Q: What is the target?

A: The lysozyme inhibitor LprI N-terminal domain-containing protein from Xenorhabdus szentirmaii, possibly just one domain of it.

Q: Here is the target sequence: MNPIKIMLLSSLFLSASTSYAAFNGKEAEQLEIINHHSEIKLKNLQSRKDKSVAHAITLNPENSALIKELEASWDNMIAKKCLLETIESANTDAEIAEKNGCLIKEYEAEAIYFENMLP

And here is the starting minibinder, 91 residues long: NFLLSVERFAIEMFEFIVEVDDDDDDDDDDDDVDEKIFEKLAELDREINELDNYLRNNRPSTPEEREEYKRAKRLYYILKGQYEMLAWKLD

Structure prediction before any mutation:
């Protein structure tokens, strides 16, 4: 029996409703594990994006200021887009999963752009 | 009901992911497990696409429809998370 699952299941059974509560407990357990995994992947993608920008600057140092300005604008767009996409589910475990999914998708696209930037 | 079938699919897929996440020591990593993972990824891709289509075609107009829409979006991100977790196992 996986120790991560044991602790999560125990915390959810106190809801005490009928089969509806048991059903919601399984979904909440899934989301917590998914969110932990997604947060690790998001941190790795943010690091990948940071490295991709540094690489792009090494290939085109004369435009480093413009590259940094593009990165800043892109990161700001990501934050606003992913906030807007999750505003109706705010402060729920589903909102965390939606936001992480959005951030992962957007940071991956940004990292790929700078990785493939031609000198 | 479509969403009930997606909920059942998500629960069964989660149980599969937990089993794959067993503490498998290195020497039993055979091709049969990887092929099952690829099959599950294909199943997930199909369910994700169907749920995406459901979300685009079922815009809510009442409070009850809005709650169902939120439930559907919640399931969508559960399935996307499951896909990512399984795909990571192939790395």
């Amino acid at each position: 029996m996986n120790p991560i699952k044991i602790m999560l299941l125990s915390s959810l059974f106190l809801s005490a409703s009928t089969s509806y509560a048991a059903f919601n407990g399984k979904e909440a357990e899934q989301l917590e594990i998914i969110n932990h995994h997604s947060e690790i992947k998001l941190k790795n993608l943010q690091s990948r994006k940071d490295k991709s920008v540094a690489h792009a600057i090494t290939l085109n140092p004369e435009n480093s200021a413009l590259i940094k300005e593009l990165e800043a604008s892109w990161d700001n767009m990501i934050a606003k887009k992913c906030l807007l996409e999750t505003i109706e589910s705010a402060n729920t475990d589903a909102e965390i999963a939606e936001k992480n999914g959005c951030l992962i998708k957007e940071y991956e696209a940004e990292a790929i752009y700078f990785e493939n930037m031609l000198p | 009901n479509f969403l009930l079938s997606v909920e059942r699919f998500a629960i069964e897929m989660f149980e599969f992911i937990v089993e794959v996440d067993d503490d498998d020591d290195d020497d039993d990593d055979d091709d049969d497990v990887d092929e099952k993972i690829f099959e599950k990824l294909a199943e997930l891709d199909r369910e994700i696409n169907e749920l995406d289509n459901y979300l685009r075609n079922n815009r809510p107009s009442t409070p009850e429809e809005r709650e169902e829409y939120k439930r559907a979006k919640r399931l969508y991100y559960i399935l996307k998370g499951q896909y990512e977790m399984l795909a990571w196992k192939l790395d």

Where do they meet?

A: On a mostly helical target surface, where Leu31, Ile33 and Ile34 lie among polar residues such as Glu27, Gln30, His37, Lys41 and Glu98. The binder faces it with helices 1 and 3. Every structure and binding verdict here is computed, not measured.

Q: With Ala10Ser in binder helix 1, plus Gln82Phe and Trp88Asp in helix 3, is the predicted binding stronger or weaker?

A: Stronger, so this mutant becomes the incumbent, the design to beat. Ser10 hydrogen-bonds to target Gln30, which alanine only grazed. Phe82 trades a hydrogen bond to Gln30 for packing against target Gln30, Ile33 and Ile34. Asp88 keeps tryptophan's contact with target His37, adding a hydrogen bond there and a salt bridge to target Lys41. Some contacts elsewhere fade, and no single replacement can take the credit.

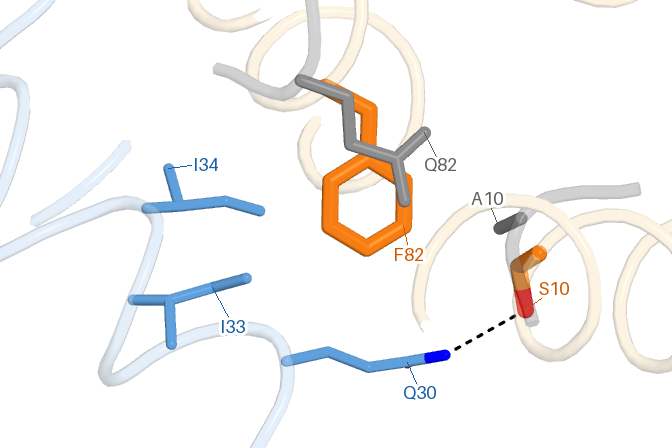
Gln82Phe and Ala10Ser near target Gln30, Ile33 and Ile34, with old side chains gray, new ones orange and target residues blue. Here and below, any dashes link polar atoms that lie close in one sampled model; some don't hold up in repeat predictions, and the text doesn't count them.

Q: Would Arg74Glu, Phe82Val and Asp88Thr, all in helix 3, give me a better predicted binder?

A: No, a far worse one, with no reliable binding arrangement. Glu74 would put a negative charge where arginine pairs with target Glu27. Valine offers less nonpolar surface than Phe82, and Thr88 cannot form a salt bridge with target Lys41. Any of these could contribute.

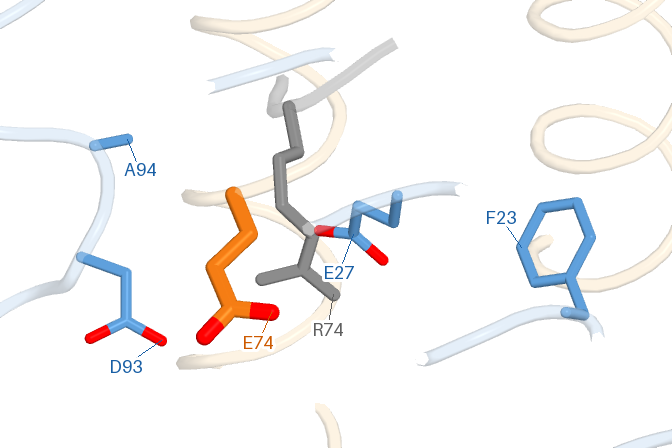
Arg74Glu with target Phe23, Glu27, Asp93 and Ala94.

Q: Give a verdict on Met85Gln in helix 3: tighter, looser or the same?

A: Much looser, as modelled. Methionine lies against target Ile33, Ile34 and His37. Glutamine retains only His37, and binder Phe82 also loses Ile33. A polar amide seems a poor cover for the two isoleucines.

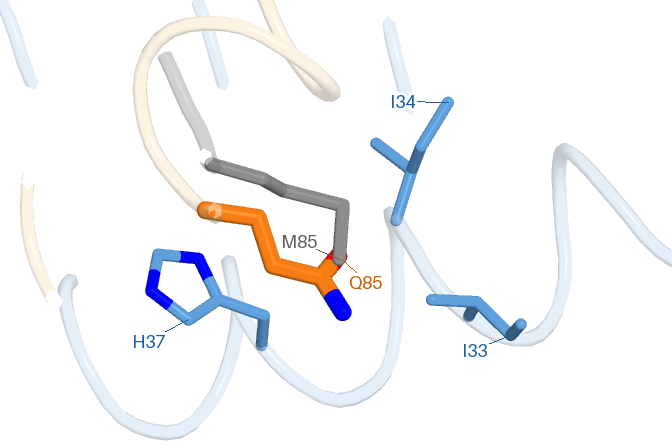
Met85Gln with target Ile33, Ile34 and His37.

Q: Is Ser10Tyr expected to strengthen or weaken binding?

A: Weaken it greatly, leaving no dependable pose. Serine sits close enough to hydrogen-bond with target Gln30, so a bulky, rigid ring may simply not fit.

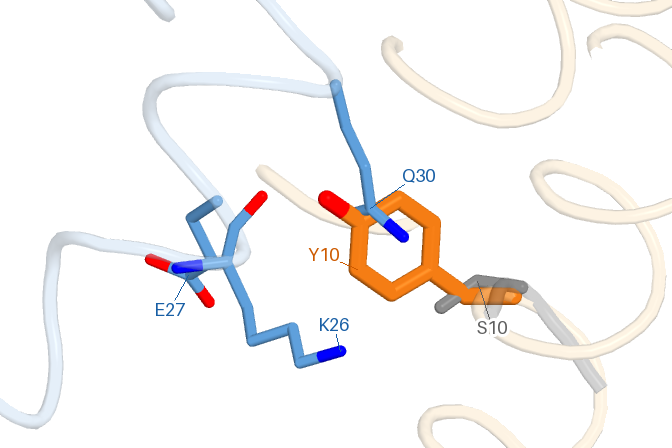
Ser10Tyr, overlaid on the incumbent's pose, with target Lys26, Glu27 and Gln30.

Q: Would combining Ser10Leu, Ile17Val and Phe82Thr give a better binder?

A: No, the prediction is about equivalent, so the incumbent stays. Leu10 gives up the hydrogen bonds to target Gln30, Val17 in helix 1 loses a faint contact with target Ile33, and Thr82 only brushes target Ile34. New packing by binder Ile11, Phe14 and Arg74 may compensate. Neither Ser10 nor Phe82 appears indispensable.

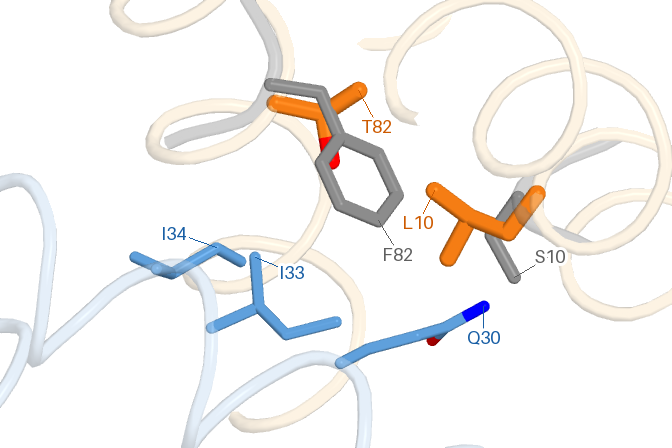
Phe82Thr and Ser10Leu with target Gln30, Ile33 and Ile34.

Q: What is the verdict on Glu7Asp in helix 1, with Ser10Met and Phe82Pro?

A: Far looser in the prediction, with no convincing complex. Glu7 has no lasting target contact to lose, while methionine removes serine's hydroxyl beside target Gln30. Proline removes the ring and probably distorts helix 3, making it the leading suspect, though it is not tested alone.

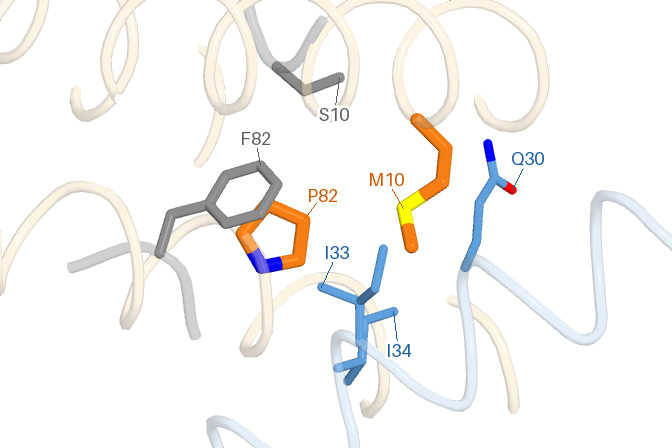
Phe82Pro and Ser10Met with target Gln30, Ile33 and Ile34.

Q: Do Arg74Val, Phe82Lys and Met85Leu make a stronger or weaker binder?

A: Much weaker, by prediction. Val74 keeps target Ala94 but loses the salt bridge to target Glu27. Lys82 hydrogen-bonds to target Gln30 but leaves both isoleucines, and Leu85 lets go of target Ile34. The binder shifts and its Ser10 loses its hydrogen bonds, so the damage looks widespread.

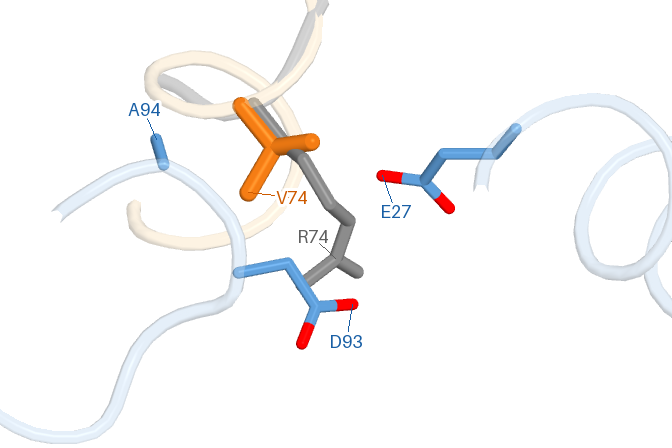
Arg74Val, with the incumbent overlaid on the new pose, near target Glu27, Asp93 and Ala94.

Q: Would Lys73Phe, Ile78Met and Asp88Glu, along helix 3, improve on the incumbent?

A: No, predicted binding is worse. Phe73, like lysine, hardly reaches the target. Met78 keeps target Gln30, Leu31 and Ile34 and adds Glu27. Glu88 preserves aspartate's polar bonds but no longer rests against target His37, and binder Ser10 loses its backbone hydrogen bond. These modest changes single out no cause.

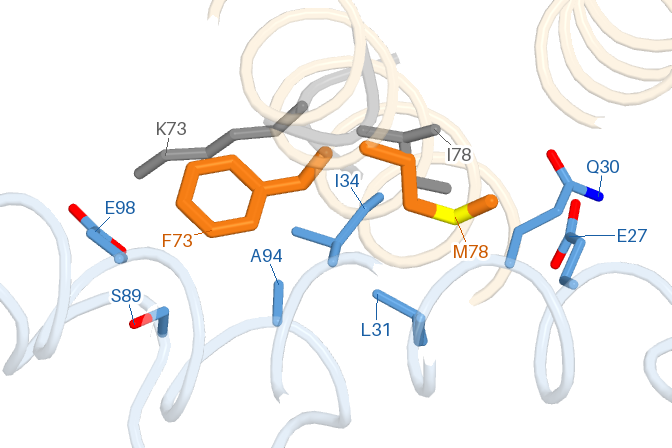
Ile78Met and Lys73Phe with target residues including Gln30, Leu31, Ile34 and Glu98.

Q: Tighter, looser or the same for Phe14Leu in helix 1, with Tyr77Asp and Gly81Phe in helix 3?

A: Far looser, as computed, and no pose can be trusted. Leucine removes a ring lying across target Glu29, Gln30 and Ile33. Asp77 may repel target Glu98, tyrosine's hydrogen-bond partner, and Phe81 may crowd target Ile34, which even glycine skims.

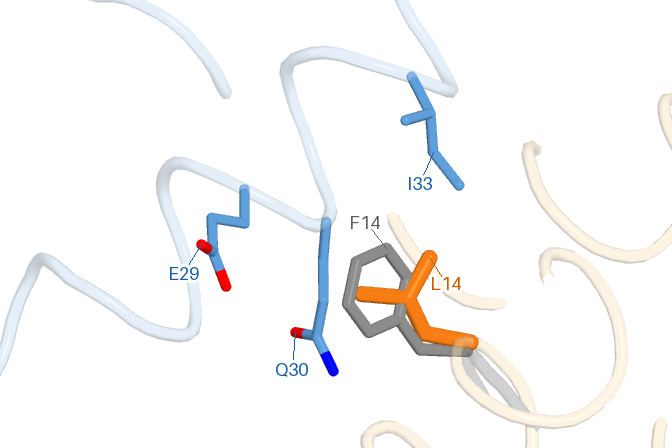
Phe14Leu, overlaid on the incumbent's pose, with target Glu29, Gln30 and Ile33.

Q: Stronger or weaker with Glu7Lys, Ile17Val and Phe82Arg?

A: The prediction is much weaker. Lys7 gains contact with target Phe23 and a salt bridge to target Glu27, but Val17 drops away from target Ile33, and Arg82 only skims the patch phenylalanine covered. Since Val17 also appears in an equivalent mutant, a charge beside the isoleucines is the likelier problem.

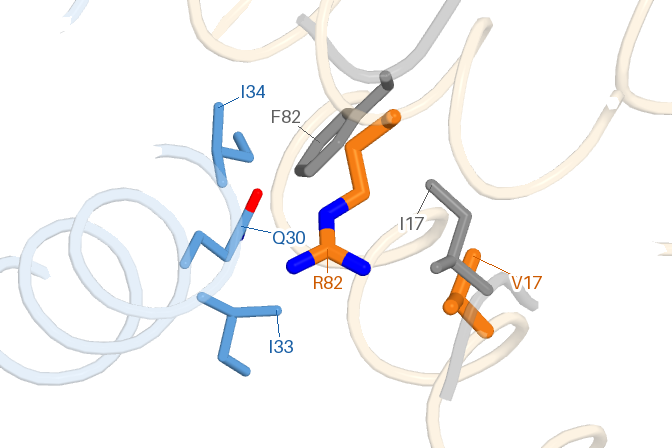
Phe82Arg and Ile17Val with target Gln30, Ile33 and Ile34.

Q: Would ordering Tyr77Ile give me a better binder?

A: Yes, it is predicted to be better and becomes the incumbent, retaining Ser10, Phe82 and Asp88. Isoleucine gives up tyrosine's hydrogen bond to target Glu98 but packs against both Glu98 and Ala97, while binder Glu7 regains target Phe23. Compact nonpolar packing apparently outweighs the hydrogen bond.

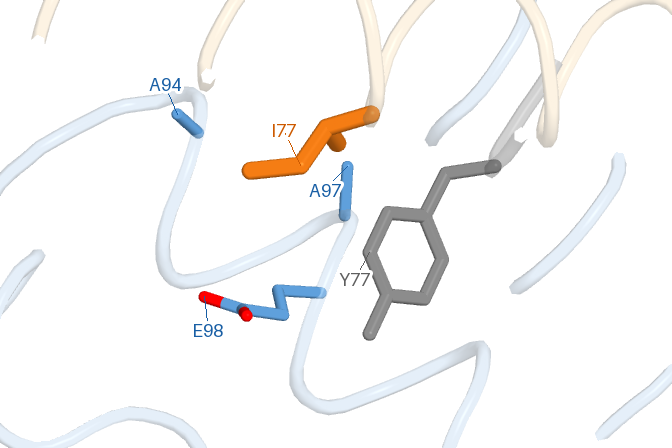
Tyr77Ile with target Ala94, Ala97 and Glu98.

Q: Your verdict on Asp28Val, in a binder loop?

A: About the same predicted binding, and it is not kept. Neither side chain holds any contact with the target, which probably explains the indifference.

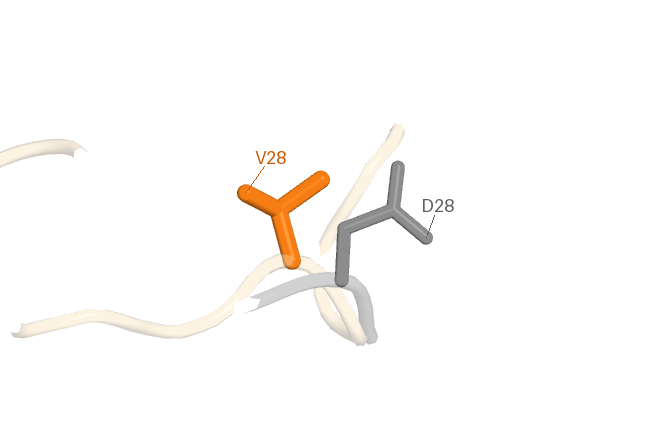
Asp28Val, with no target residue near enough to draw.

Q: Does Lys80Gln in helix 3 make binding stronger or weaker?

A: Neither; the modelled result is comparable, and the incumbent stands. Neither residue engages the target, and binder Glu7 slips off target Phe23 at no evident cost.

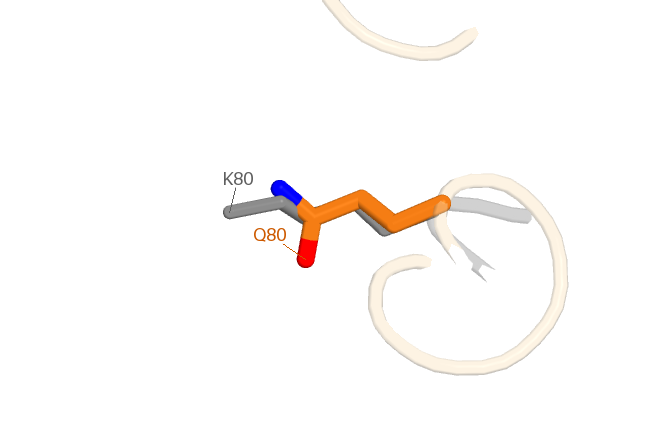
Lys80Gln, with no target residue within drawing range.

Q: Would Arg71Lys, Arg74Phe and Asp88Trp in helix 3 give a better binder?

A: No, a far worse one is predicted. Position 71 stays clear of the target. Phe74 nestles against target Glu27, Leu31 and Ala94 but forfeits the salt bridge. Trp88 still meets target His37, without the hydrogen bond or the salt bridge to target Lys41. Aromatic packing seems not to make up for losing both charge pairs.

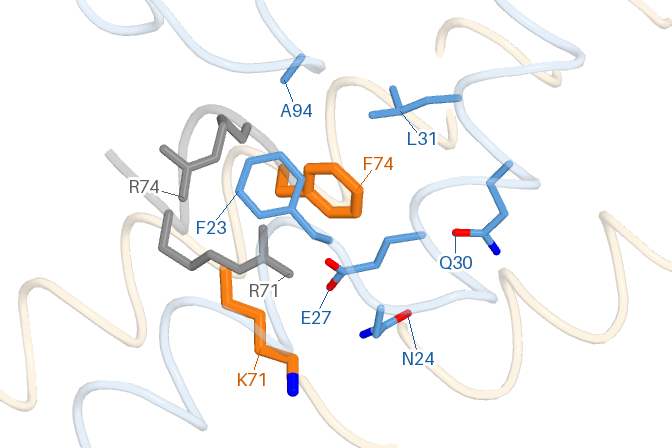
Arg74Phe and Arg71Lys with target residues including Glu27, Leu31 and Ala94.

Q: Tighter, looser or unchanged with Glu7His, Ile77Tyr and Met85Tyr?

A: Looser, in the model. His7 adds a hydrogen bond to target Glu27, but Tyr77 undoes a favorable replacement and loses target Ala97. Tyr85, like glutamine, keeps only target His37, and binder Phe82 again loses Ile33. The lost nonpolar packing probably outweighs the gains.

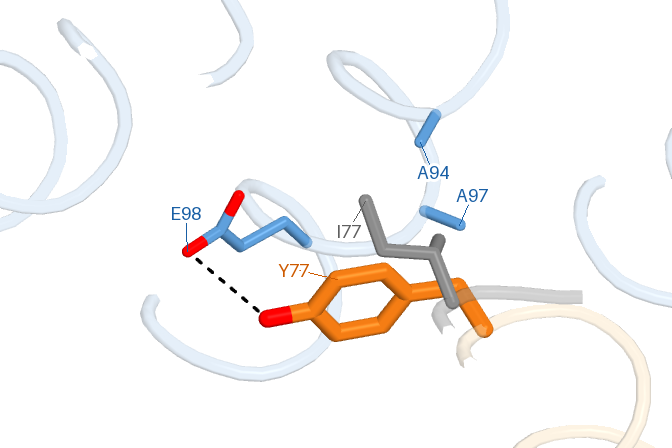
Ile77Tyr with target Ala94, Ala97 and Glu98.

Q: Is Phe14Tyr expected to bind more strongly or more weakly?

A: Neither; it is comparable and is not adopted. Both rings lie on target Glu29, Gln30 and Ile33, and the hydroxyl finds no new partner.

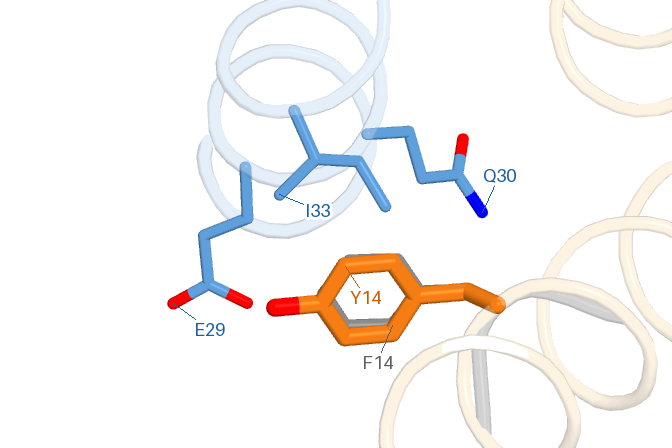
Phe14Tyr, with the incumbent overlaid on the new pose, near target Glu29, Gln30 and Ile33.

Q: Which design is best overall?

A: The one carrying Ala10Ser, Tyr77Ile, Gln82Phe and Trp88Asp. It has a confidently modelled interface and is predicted to bind far better than the start.

Its sequence is: NFLLSVERFSIEMFEFIVEVDDDDDDDDDDDDVDEKIFEKLAELDREINELDNYLRNNRPSTPEEREEYKRAKRLYIILKGFYEMLADKLD

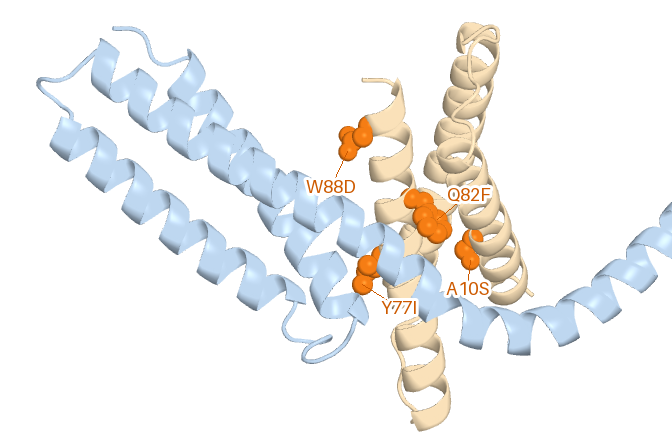
The final complex, with the target pale blue, the binder pale orange and side chains that differ from the start as orange spheres.

Q: What does this target want from a binder?

A: The predictions favor nonpolar cover over target Leu31, Ile33 and Ile34, supplied by binder Ile78, Phe82, Met85 and an aromatic ring at 14. They prefer isoleucine to tyrosine at binder position 77, against target Ala97 and Glu98. Around this core, the best design pairs Arg74 with target Glu27, Lys73 with target Glu88 and Glu98, and Glu84 and Asp88 with target Lys41, while Ser10 hydrogen-bonds to target Gln30.

Single replacements argue against glutamine at binder position 85 and tyrosine at 10. Combined replacements suggest, less firmly, avoiding proline or positive charge at 82, acids at 74 or 77, and the loss of Arg74 or Asp88.